Side-chain edits to a minibinder against a Catenulispora cupin

The target was a cupin from an unclassified Catenulispora.

Target sequence, possibly a single domain of the protein: MSYPPPRYLADRGEASATFRTVATDPELAIGDRSRVSLLSTGATTDGLYGLYRWDLLPAAPEPTPANTGHYHRTFSEAFYILDGTVALYDGTTWREATPGDYLFVPPGGIHSFANPSGAPASMLVLFAPGAPREPYFEELAAIRAEGRELSPGEWDELYARHDQYRA

Starting sequence of the 68-residue minibinder: SDSEEELEELLREREKELYKDKKKASKKDAAKLFAKFWKRLLDMQDSTDDEELKKIFNEFLGKYEDQV

This is the structural model for those sequences.
């Protein structure tokens, strides 16, 4: 087994790292429940990965019908808890996750999350390879901001455009 | 089964209680009410080894999942 072909071919290194402080505001607000920081995207990593900080606000959400998690076909996903408590679903069990806890989801893996703790929480969410998740997050943000109510079929069409399928 | 029906009825009753109390509460207090509701259901899920009862809990809790 060997390292993959080089992605950098020049004879000398370069100053190309980017730095982001935690004080930088999240780029997206999805309803009243989530703030999303775009730390690395599929576009900025040339498809290698996407990494996001997900700030989960306390909420008393309204129920939605028949949700049992979802899965993706083109990428894996991972969750790493930074602060507070996040509920994670692994396709069989909901469990509370606390700082340092980790969930790996291969393609096809049923999963979901929530913040039912009554307090703020945060986590890292990793996609590998770097799927174009920003258009999906932006659509969710717009739907919530506009107060739109989508039918179940409209949700399924939205999900399928973004490699997301109900379990 | 009778135990599955009893659980579904209990979950509906807990949900009704949550909605009644939530309508009277501030946003902060409503989140605390939801947290108590969730924790009780999670504890009940953890107290059973019955796979069919666990599925009922998972589906019910999943109604409140976040979307990503």
């Amino acid at each position: 087994m060997s390292y993959p072909p080089p992605r950098y071919l020049a004879d000398r290194g370069e100053a190309s790292a980017t730095f982001r402080t935690v004080a930088t505001d999240p780029e997206l607000a999805i309803g009243d429940r989530s703030r999303v920081s775009l730390l690395s995207t599929g576009a900025t990593t040339d498809g290698l990965y996407g990494l996001y900080r997900w700030d989960l606000l306390p909420a008393a959400p309204e129920p939605t019908p028949a949700n049992t998690g979802h899965y993706h076909r083109t990428f894996s996903e991972a969750f790493y808890i930074l602060d507070g408590t996040v509920a994670l679903y692994d396709g069989t069990t909901w469990r509370e996750a606390t700082p340092g806890d980790y969930l790996f989801v291969p393609p096809g893996g049923i999963h979901s999350f929530a913040n039912p703790s009554g307090a703020p929480a945060s986590m890292l969410v990793l996609f590998a390879p770097g799927a174009p998740r920003e258009p999906y997050f932006e659509e969710l943000a717009a739907i919530r901001a506009e107060g739109r109510e989508l039918s179940p079929g409209e949700w399924d069409e939205l999900y399928a455009r973004h490699d997301q399928y109900r379990a | 089964s009778d135990s599955e029906e009893e659980l579904e009825e209990l979950l509906r009753e807990r949900e009704k209680e949550l909605y009644k109390d939530k309508k009277k509460a501030s946003k902060k207090d409503a989140a605390k009410l939801f947290a108590k509701f969730w924790k009780r259901l999670l504890d009940m899920q953890d107290s059973t080894d019955d796979e069919e009862l666990k599925k009922i809990f998972n589906e019910f809790l999943g109604k409140y999942e976040d979307q990503v």

All structures were computed models, and the binding outcomes drawn from them were predictions rather than measurements.

The first design put tryptophan in place of the binder's Phe34, asparagine in place of Gly62 and methionine in place of Tyr64. Predicted binding was much weaker than for the starting design. Phe34, in helix 2, and Tyr64, in helix 3, had lain against the target's proline-rich loop from Ala60 to Pro63, a surface suited to aromatic rings. Disturbing that fit was a plausible cause, but no reliable complex emerged to confirm it.

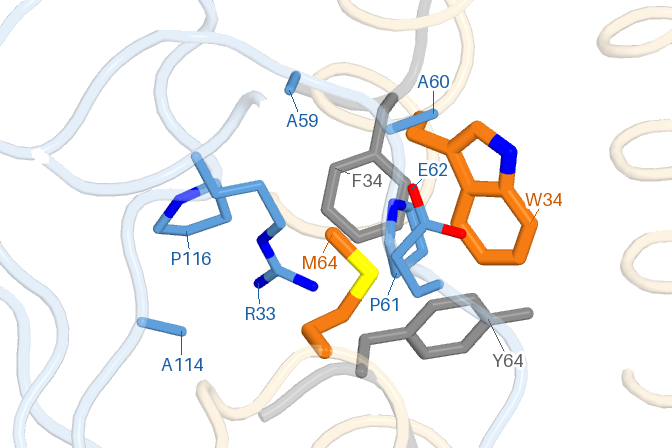
Methionine in place of Tyr64 and tryptophan in place of Phe34 near target Pro61 and Pro116, with old side chains gray, new ones orange and target residues blue. Only one of the repeated predictions is pictured each time, with dashes for its possible hydrogen bonds; the text counts only contacts that most of the models share.

Leucine in place of Phe34, with alanine in place of Lys63, was predicted to diminish binding greatly. The binder could not be placed with confidence. Lys63 had rested on target Pro63 and hydrogen-bonded through its backbone to target Thr64, so both edits may have taken packing away from the same loop.

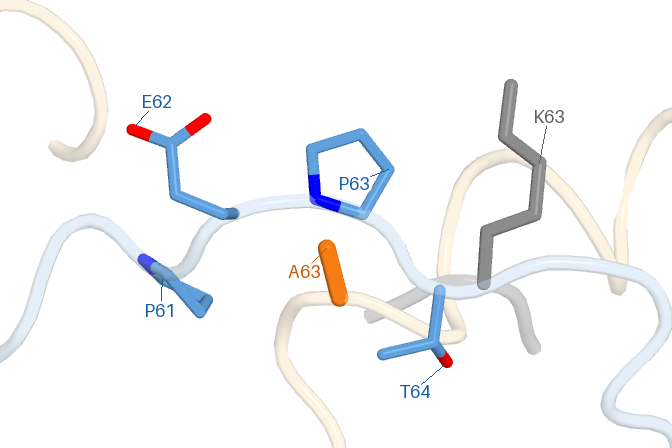
Alanine in place of Lys63, overlaid on the earlier pose, near target Pro63 and Thr64.

Serine in place of Ala35 left predicted binding about the same. This helix 2 position kept its contact with target Ser117 and added hydrogen bonds to the target backbone at Pro116 and Ser117. The new bonds may only have offset those given up with water, and the edit was not kept.

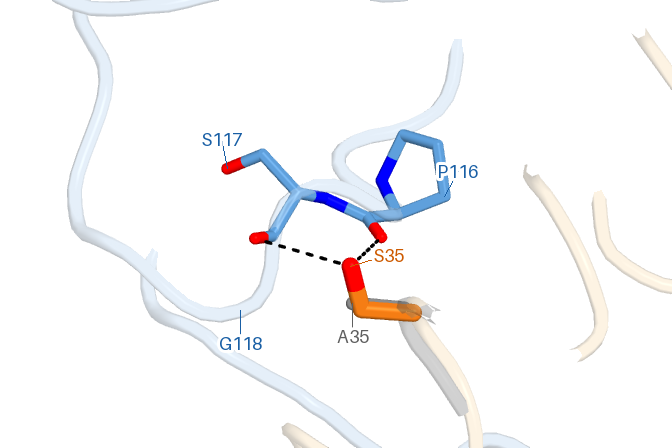
Serine in place of Ala35 beside target Pro116, Ser117 and Gly118.

With leucine in place of Ala35, glutamine in place of Lys63 and asparagine in place of Val68, predicted binding was far weaker. Val68, at the tip of the binder's C-terminal tail, had sat among target Trp54, Phe113 and Phe137. A polar amide probably suited that aromatic pocket poorly, although the model was too uncertain to single out any edit.

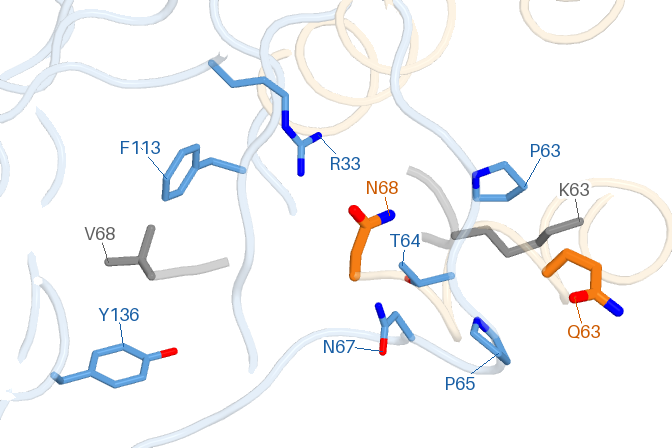
Asparagine in place of Val68 and glutamine in place of Lys63, overlaid on the earlier pose, with target Pro63, Phe113 and Tyr136.

The next design carried tyrosine in place of Leu42 and tryptophan in place of Gly62. Its predicted binding was much weaker, with no dependable binding mode. Leu42 had packed against target Trp94 and Glu96, while Gly62 had only grazed target Asn67 and Trp94. Large rings at both positions may have crowded this area.

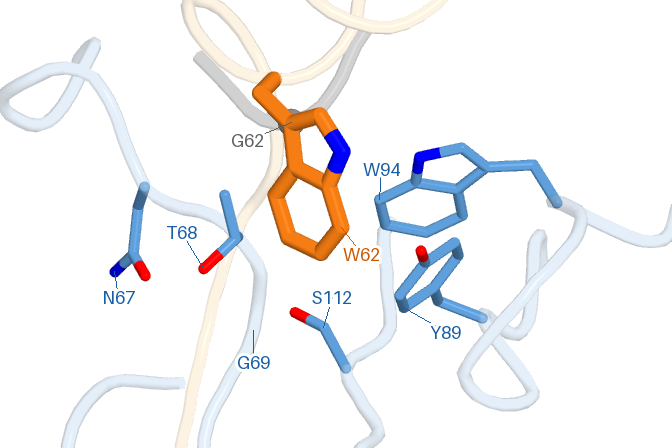
Tryptophan in place of Gly62 near target Asn67, Tyr89 and Trp94.

Phenylalanine in place of Ala31, methionine in place of Ala35 and tryptophan in place of Leu42 were together predicted to diminish binding sharply. These helix 2 positions had met the target at Pro58 and Ala59, at Ser117, and at Trp94 and Glu96, respectively. Enlarging them all perhaps kept the helix from seating, though the new contacts could not be established.

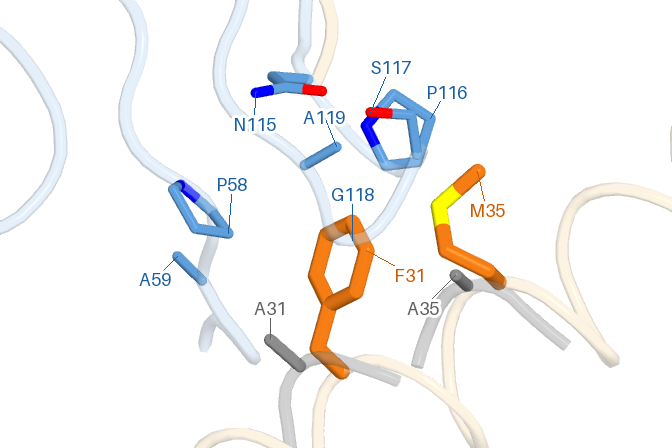
Phenylalanine in place of Ala31 and methionine in place of Ala35, overlaid on the earlier pose, near target Pro58, Ala59 and Ser117.

Leucine in place of Tyr19, methionine in place of Glu59 and tryptophan in place of Tyr64 gave much weaker predicted binding. Leu19 still touched target Pro63, Trp64 still covered target Pro61 to Pro63, and Met59 found no lasting partner. Elsewhere, binder Lys27 gained a salt bridge to target Asp32, but binder Lys22, Lys63 and Gln67 lost interactions with target Ala60, Pro63 and Tyr159. The larger ring may have displaced its neighbors, though it was not tested alone.

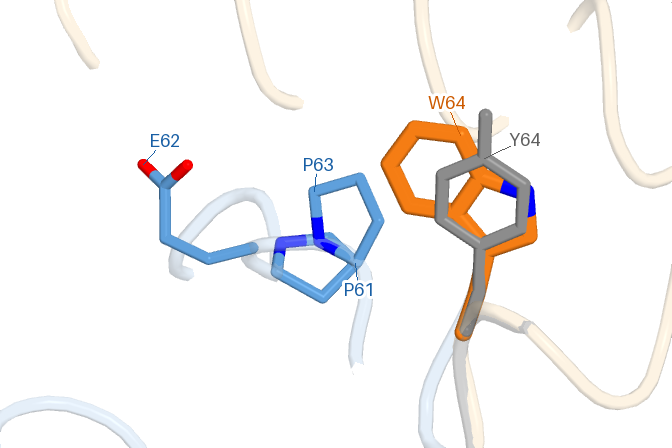
Tryptophan in place of Tyr64 against target Pro61, Glu62 and Pro63.

Isoleucine in place of both Leu42 and Lys63 made predicted binding far weaker and left the binder's position unresolved. The original residues had packed against target Trp94 and Pro63, respectively. Isoleucine branches close to the backbone and may have fitted these helical sites less well.

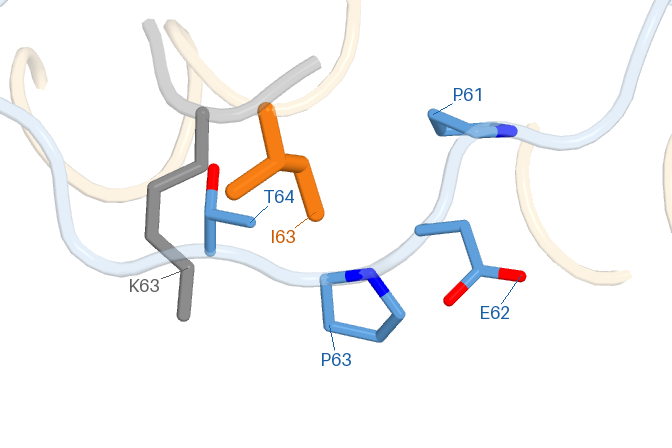
Isoleucine in place of Lys63 beside target Pro63 and Thr64.

Another design combined tryptophan in place of Glu15 with glutamate in place of Tyr64. Predicted binding was much weaker, and no trustworthy complex resulted. Glu15, in helix 1, had only brushed target Pro63. Position 64 seemed the likelier cause, since the edit removed a ring from the proline-rich loop and put a negative charge near target Glu62.

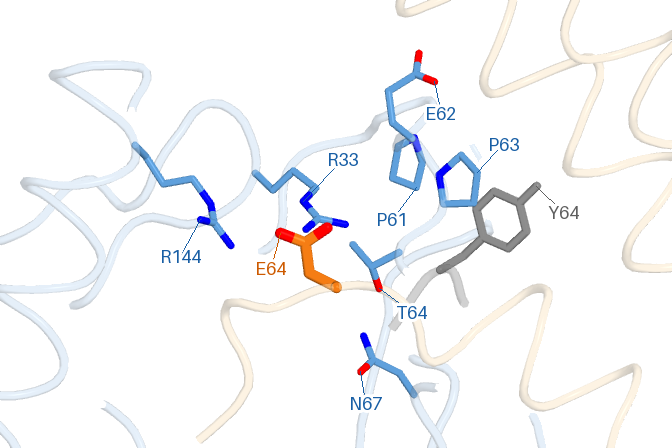
Glutamate in place of Tyr64, overlaid on the earlier pose, near target Pro61, Glu62 and Pro63.

Glutamate in place of Lys27, made on the still unchanged starting design, was predicted to boost binding. Neither side chain at this helix 2 position held a steady contact with the target, so local contacts did not explain the gain. Farther away, binder Asn58 gained packing against target Thr93 and hydrogen bonding with target Trp94, suggesting an indirect effect. This design became the running best.

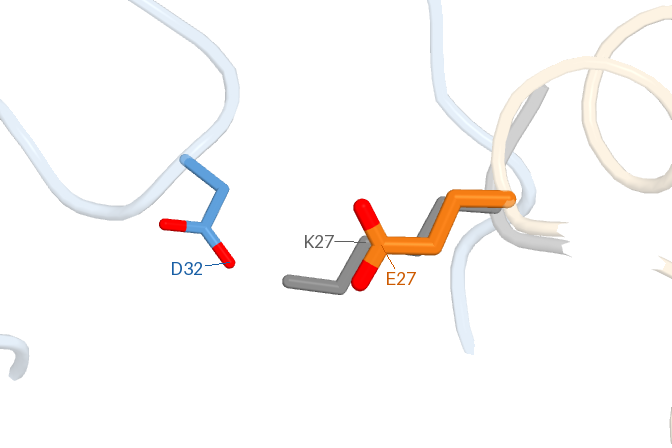
Glutamate in place of Lys27, shown with target Asp32.

On that background, tryptophan in place of Glu15, glutamine in place of Leu42 and alanine in place of Val68 produced much weaker predicted binding. The binder had no well-defined placement. The edits probably cost hydrophobic packing, both where Leu42 had met target Trp94 and where Val68 had met target Trp54, Phe113, Phe137 and Leu140.

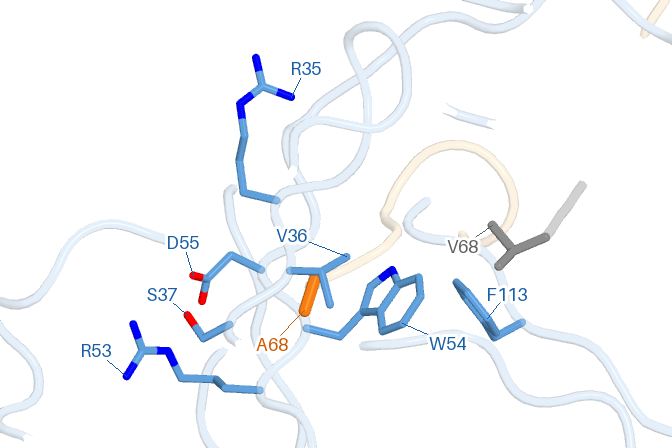
Alanine in place of Val68, overlaid on the earlier pose, near target Trp54 and Phe113.

Tyrosine in place of Glu15, methionine in place of Glu65 and phenylalanine in place of Val68 were predicted to diminish binding severely. Glu65, in the tail, had hydrogen-bonded to target Ser112, a role methionine fills poorly, and phenylalanine may have been too large for the valine's pocket. Without a credible model of the complex, both explanations remained tentative.

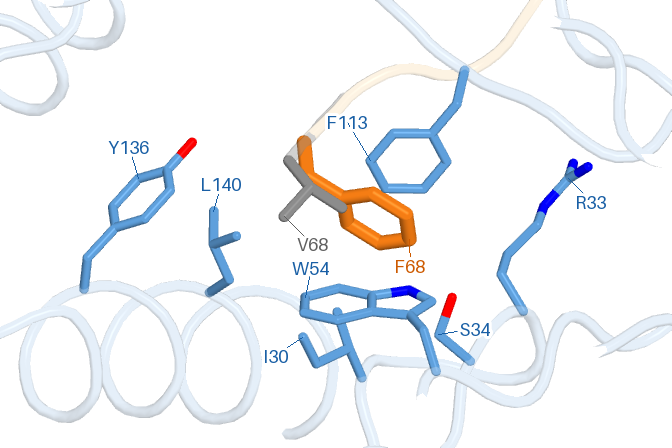
Phenylalanine in place of Val68 among target Trp54, Phe113, Tyr136 and Leu140.

With valine in place of Asn58 and serine in place of Glu65, predicted binding was stronger. Val58, in helix 3, traded hydrogen bonds with target Thr92 and Trp94 for packing against target Tyr89. Ser65 kept the hydrogen bond to target Ser112 and the contact with Trp94. Binder Gln45 and Gln67 gained contacts, while binder Lys22 and Ala31 lost some along the proline-rich loop. Less polar or uncharged side chains may have suited this aromatic patch, although neither edit was isolated. Both were carried forward.

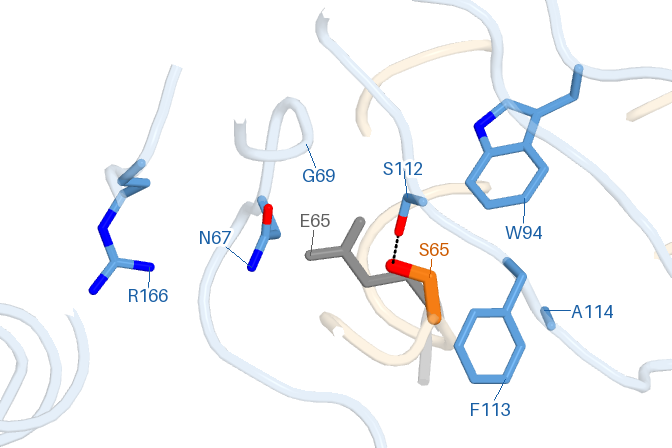
Serine in place of Glu65 near target Asn67, Trp94 and Ser112.

Isoleucine in place of Ala31, methionine in place of Leu61 and arginine in place of Lys63 were predicted to boost binding over the running best. Ile31 packed against target Pro58, Ala59 and Gly118, a surface the alanine had scarcely reached, and Met61 stayed on target Trp94. Arg63 retained the backbone bonding to target Thr64, adding a bond to that residue's backbone and packing against target Pro63. Binder Lys22 recovered its links to target Ala60 and Glu62, though binder Ala35 left target Ser117. Fuller coverage of the loop probably helped, and all three edits entered the running best.

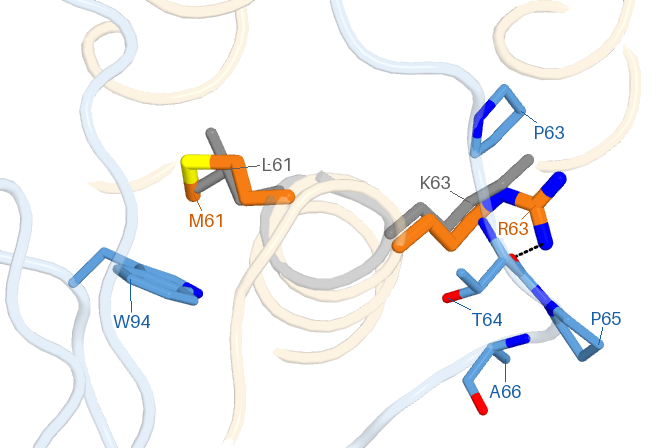
Arginine in place of Lys63 and methionine in place of Leu61, with target Pro63, Thr64 and Trp94.

Isoleucine in place of Leu42, this time alone, gave weaker predicted binding. It touched the same target residues, Trp94 and Glu96, while binder Lys22 lost its salt bridge to target Glu62 and binder Arg63 reached target Ala66. Because the two side chains are isomers, shape or helix preference was the likely difference. Leucine was retained.

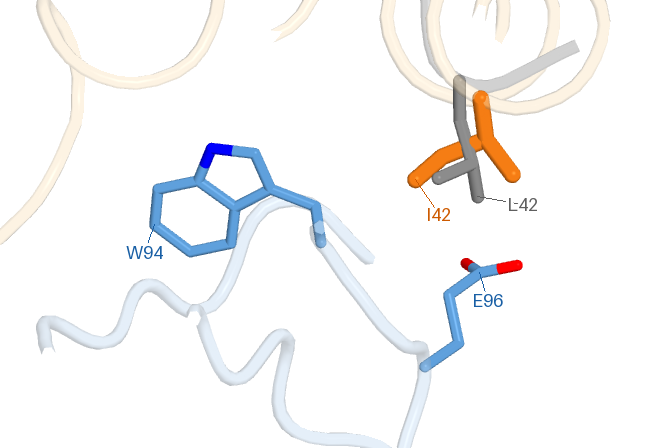
Isoleucine in place of Leu42 against target Trp94 and Glu96.

A design with arginine in place of Glu8, leucine in place of Tyr19 and isoleucine in place of Val68 showed essentially unchanged predicted binding. Position 8 stayed out of steady contact, and position 19 shifted from target Glu62 to Pro63. Ile68 held on to target Trp54 and Phe137 and reached Ile30 and Leu140, but gave up target Phe113, Tyr136 and backbone bonds to the nearby histidines. The pocket apparently tolerated a slightly larger aliphatic group. The edits were not adopted.

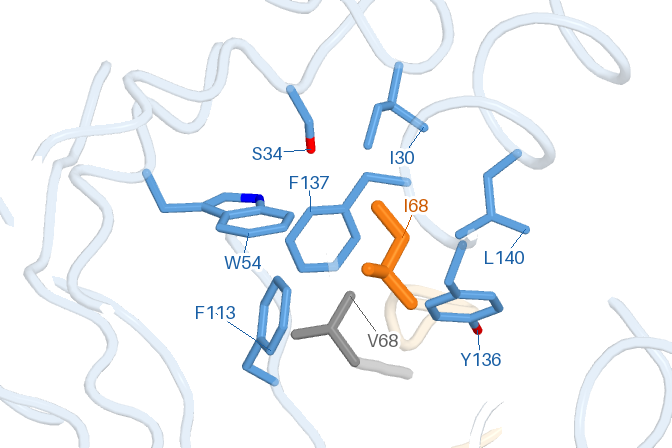
Isoleucine in place of Val68 among target Ile30, Trp54, Phe137 and Leu140.

Glycine in place of Ala30 and lysine in place of Gly62 were predicted to diminish binding. Position 30 still only skimmed target Ala60, whereas Lys62 gained hydrogen bonds to target Thr68 and Tyr89 and packed against Trp94. Binder Gln45 and Ser65 also gained bonds, but binder Lys54 lost target Thr93 and binder Lys22 lost its bond to target Pro61. Partly burying a charge, or loosening helix 2 with glycine, may have outweighed the gains. The running best stood.

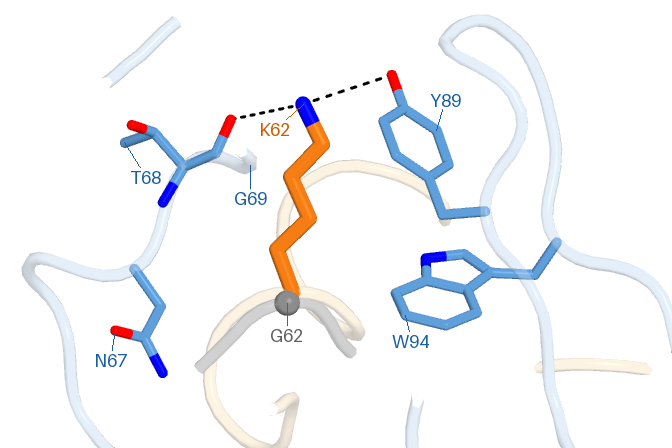
Lysine in place of Gly62 near target Thr68, Tyr89 and Trp94.

Aspartate in place of Val58, isoleucine in place of Asp66 and aspartate in place of Gln67 led to weaker predicted binding. Asp58 hydrogen-bonded to target Tyr89 but lost Trp94. Ile66 kept the backbone pairing with target Phe113 and added nonpolar contacts, at the expense of the salt bridge to target Arg33. Asp67 exchanged bonds to target His70, Ser112, Tyr136 and Gln164 for a salt bridge to Arg144 and a bond to Tyr159. The new interactions seemingly fell short of the old, and the design was set aside.

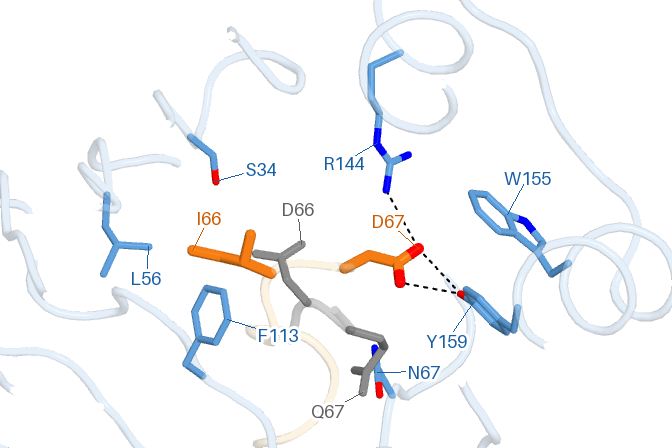
Aspartate in place of Gln67 and isoleucine in place of Asp66, with the old binder overlaid on the new pose, near target Phe113, Arg144 and Tyr159.

With aspartate in place of Glu59 and glutamate in place of Asp66, predicted binding stayed about level. Asp59 still lay against target Thr68, and Glu66 preserved the salt bridge to target Arg33 and the pairing with target Phe113, although binder Arg63 lost a bond to target Thr64. Either acidic side chain appeared adequate at these positions, and the running best was unchanged.

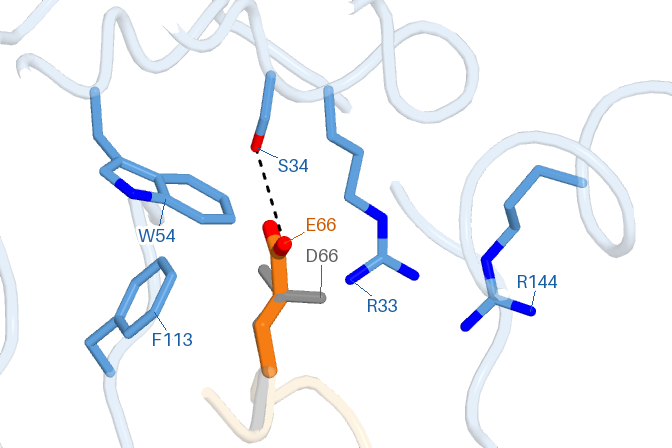
Glutamate in place of Asp66 beside target Arg33 and Phe113.

The best design overall carried glutamate in place of Lys27, isoleucine in place of Ala31, valine in place of Asn58, methionine in place of Leu61, arginine in place of Lys63 and serine in place of Glu65. Its predicted binding was much stronger than that of the starting design, and its interface was modeled with confidence.

Final sequence: SDSEEELEELLREREKELYKDKKKASEKDAIKLFAKFWKRLLDMQDSTDDEELKKIFVEFMGRYSDQV

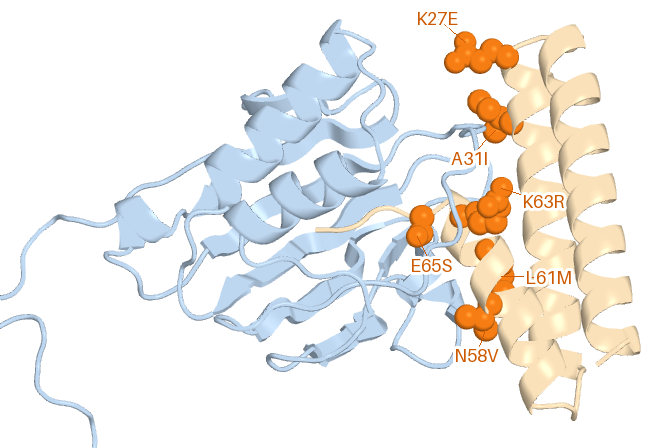
The whole final complex, with the target pale blue, the binder pale orange and side chains that differ from the start as orange spheres.

The predictions favored a binder that covered three areas of the target. Along the target loop from Pro58 to Thr64, they favored aromatic rings at binder Phe34 and Tyr64, aliphatic packing at Ile31, and long, positively charged side chains at Lys22 and Arg63. Around target Tyr89 and Trp94, they favored a hydrophobic face of binder Trp38, Leu42, Val58 and Met61, with small residues at 62 and 65 and binder Lys39 paired with target Glu96. In the area that held the tail, they favored an acid at binder position 66 facing target Arg33, a hydrogen-bonding glutamine at 67, and valine or isoleucine at 68 in the pocket lined by target Trp54 and Phe137. Away from direct contact, they preferred glutamate to lysine at binder position 27.

The predictions disfavored isoleucine at binder position 42. They also disfavored designs that replaced Phe34 or Tyr64, enlarged Gly62, removed the charge at 63 or 66, or made position 68 polar, very small or aromatic, though these lessons came from combined edits and were less certain. Added hydrogen bonds did not by themselves ensure stronger predicted binding.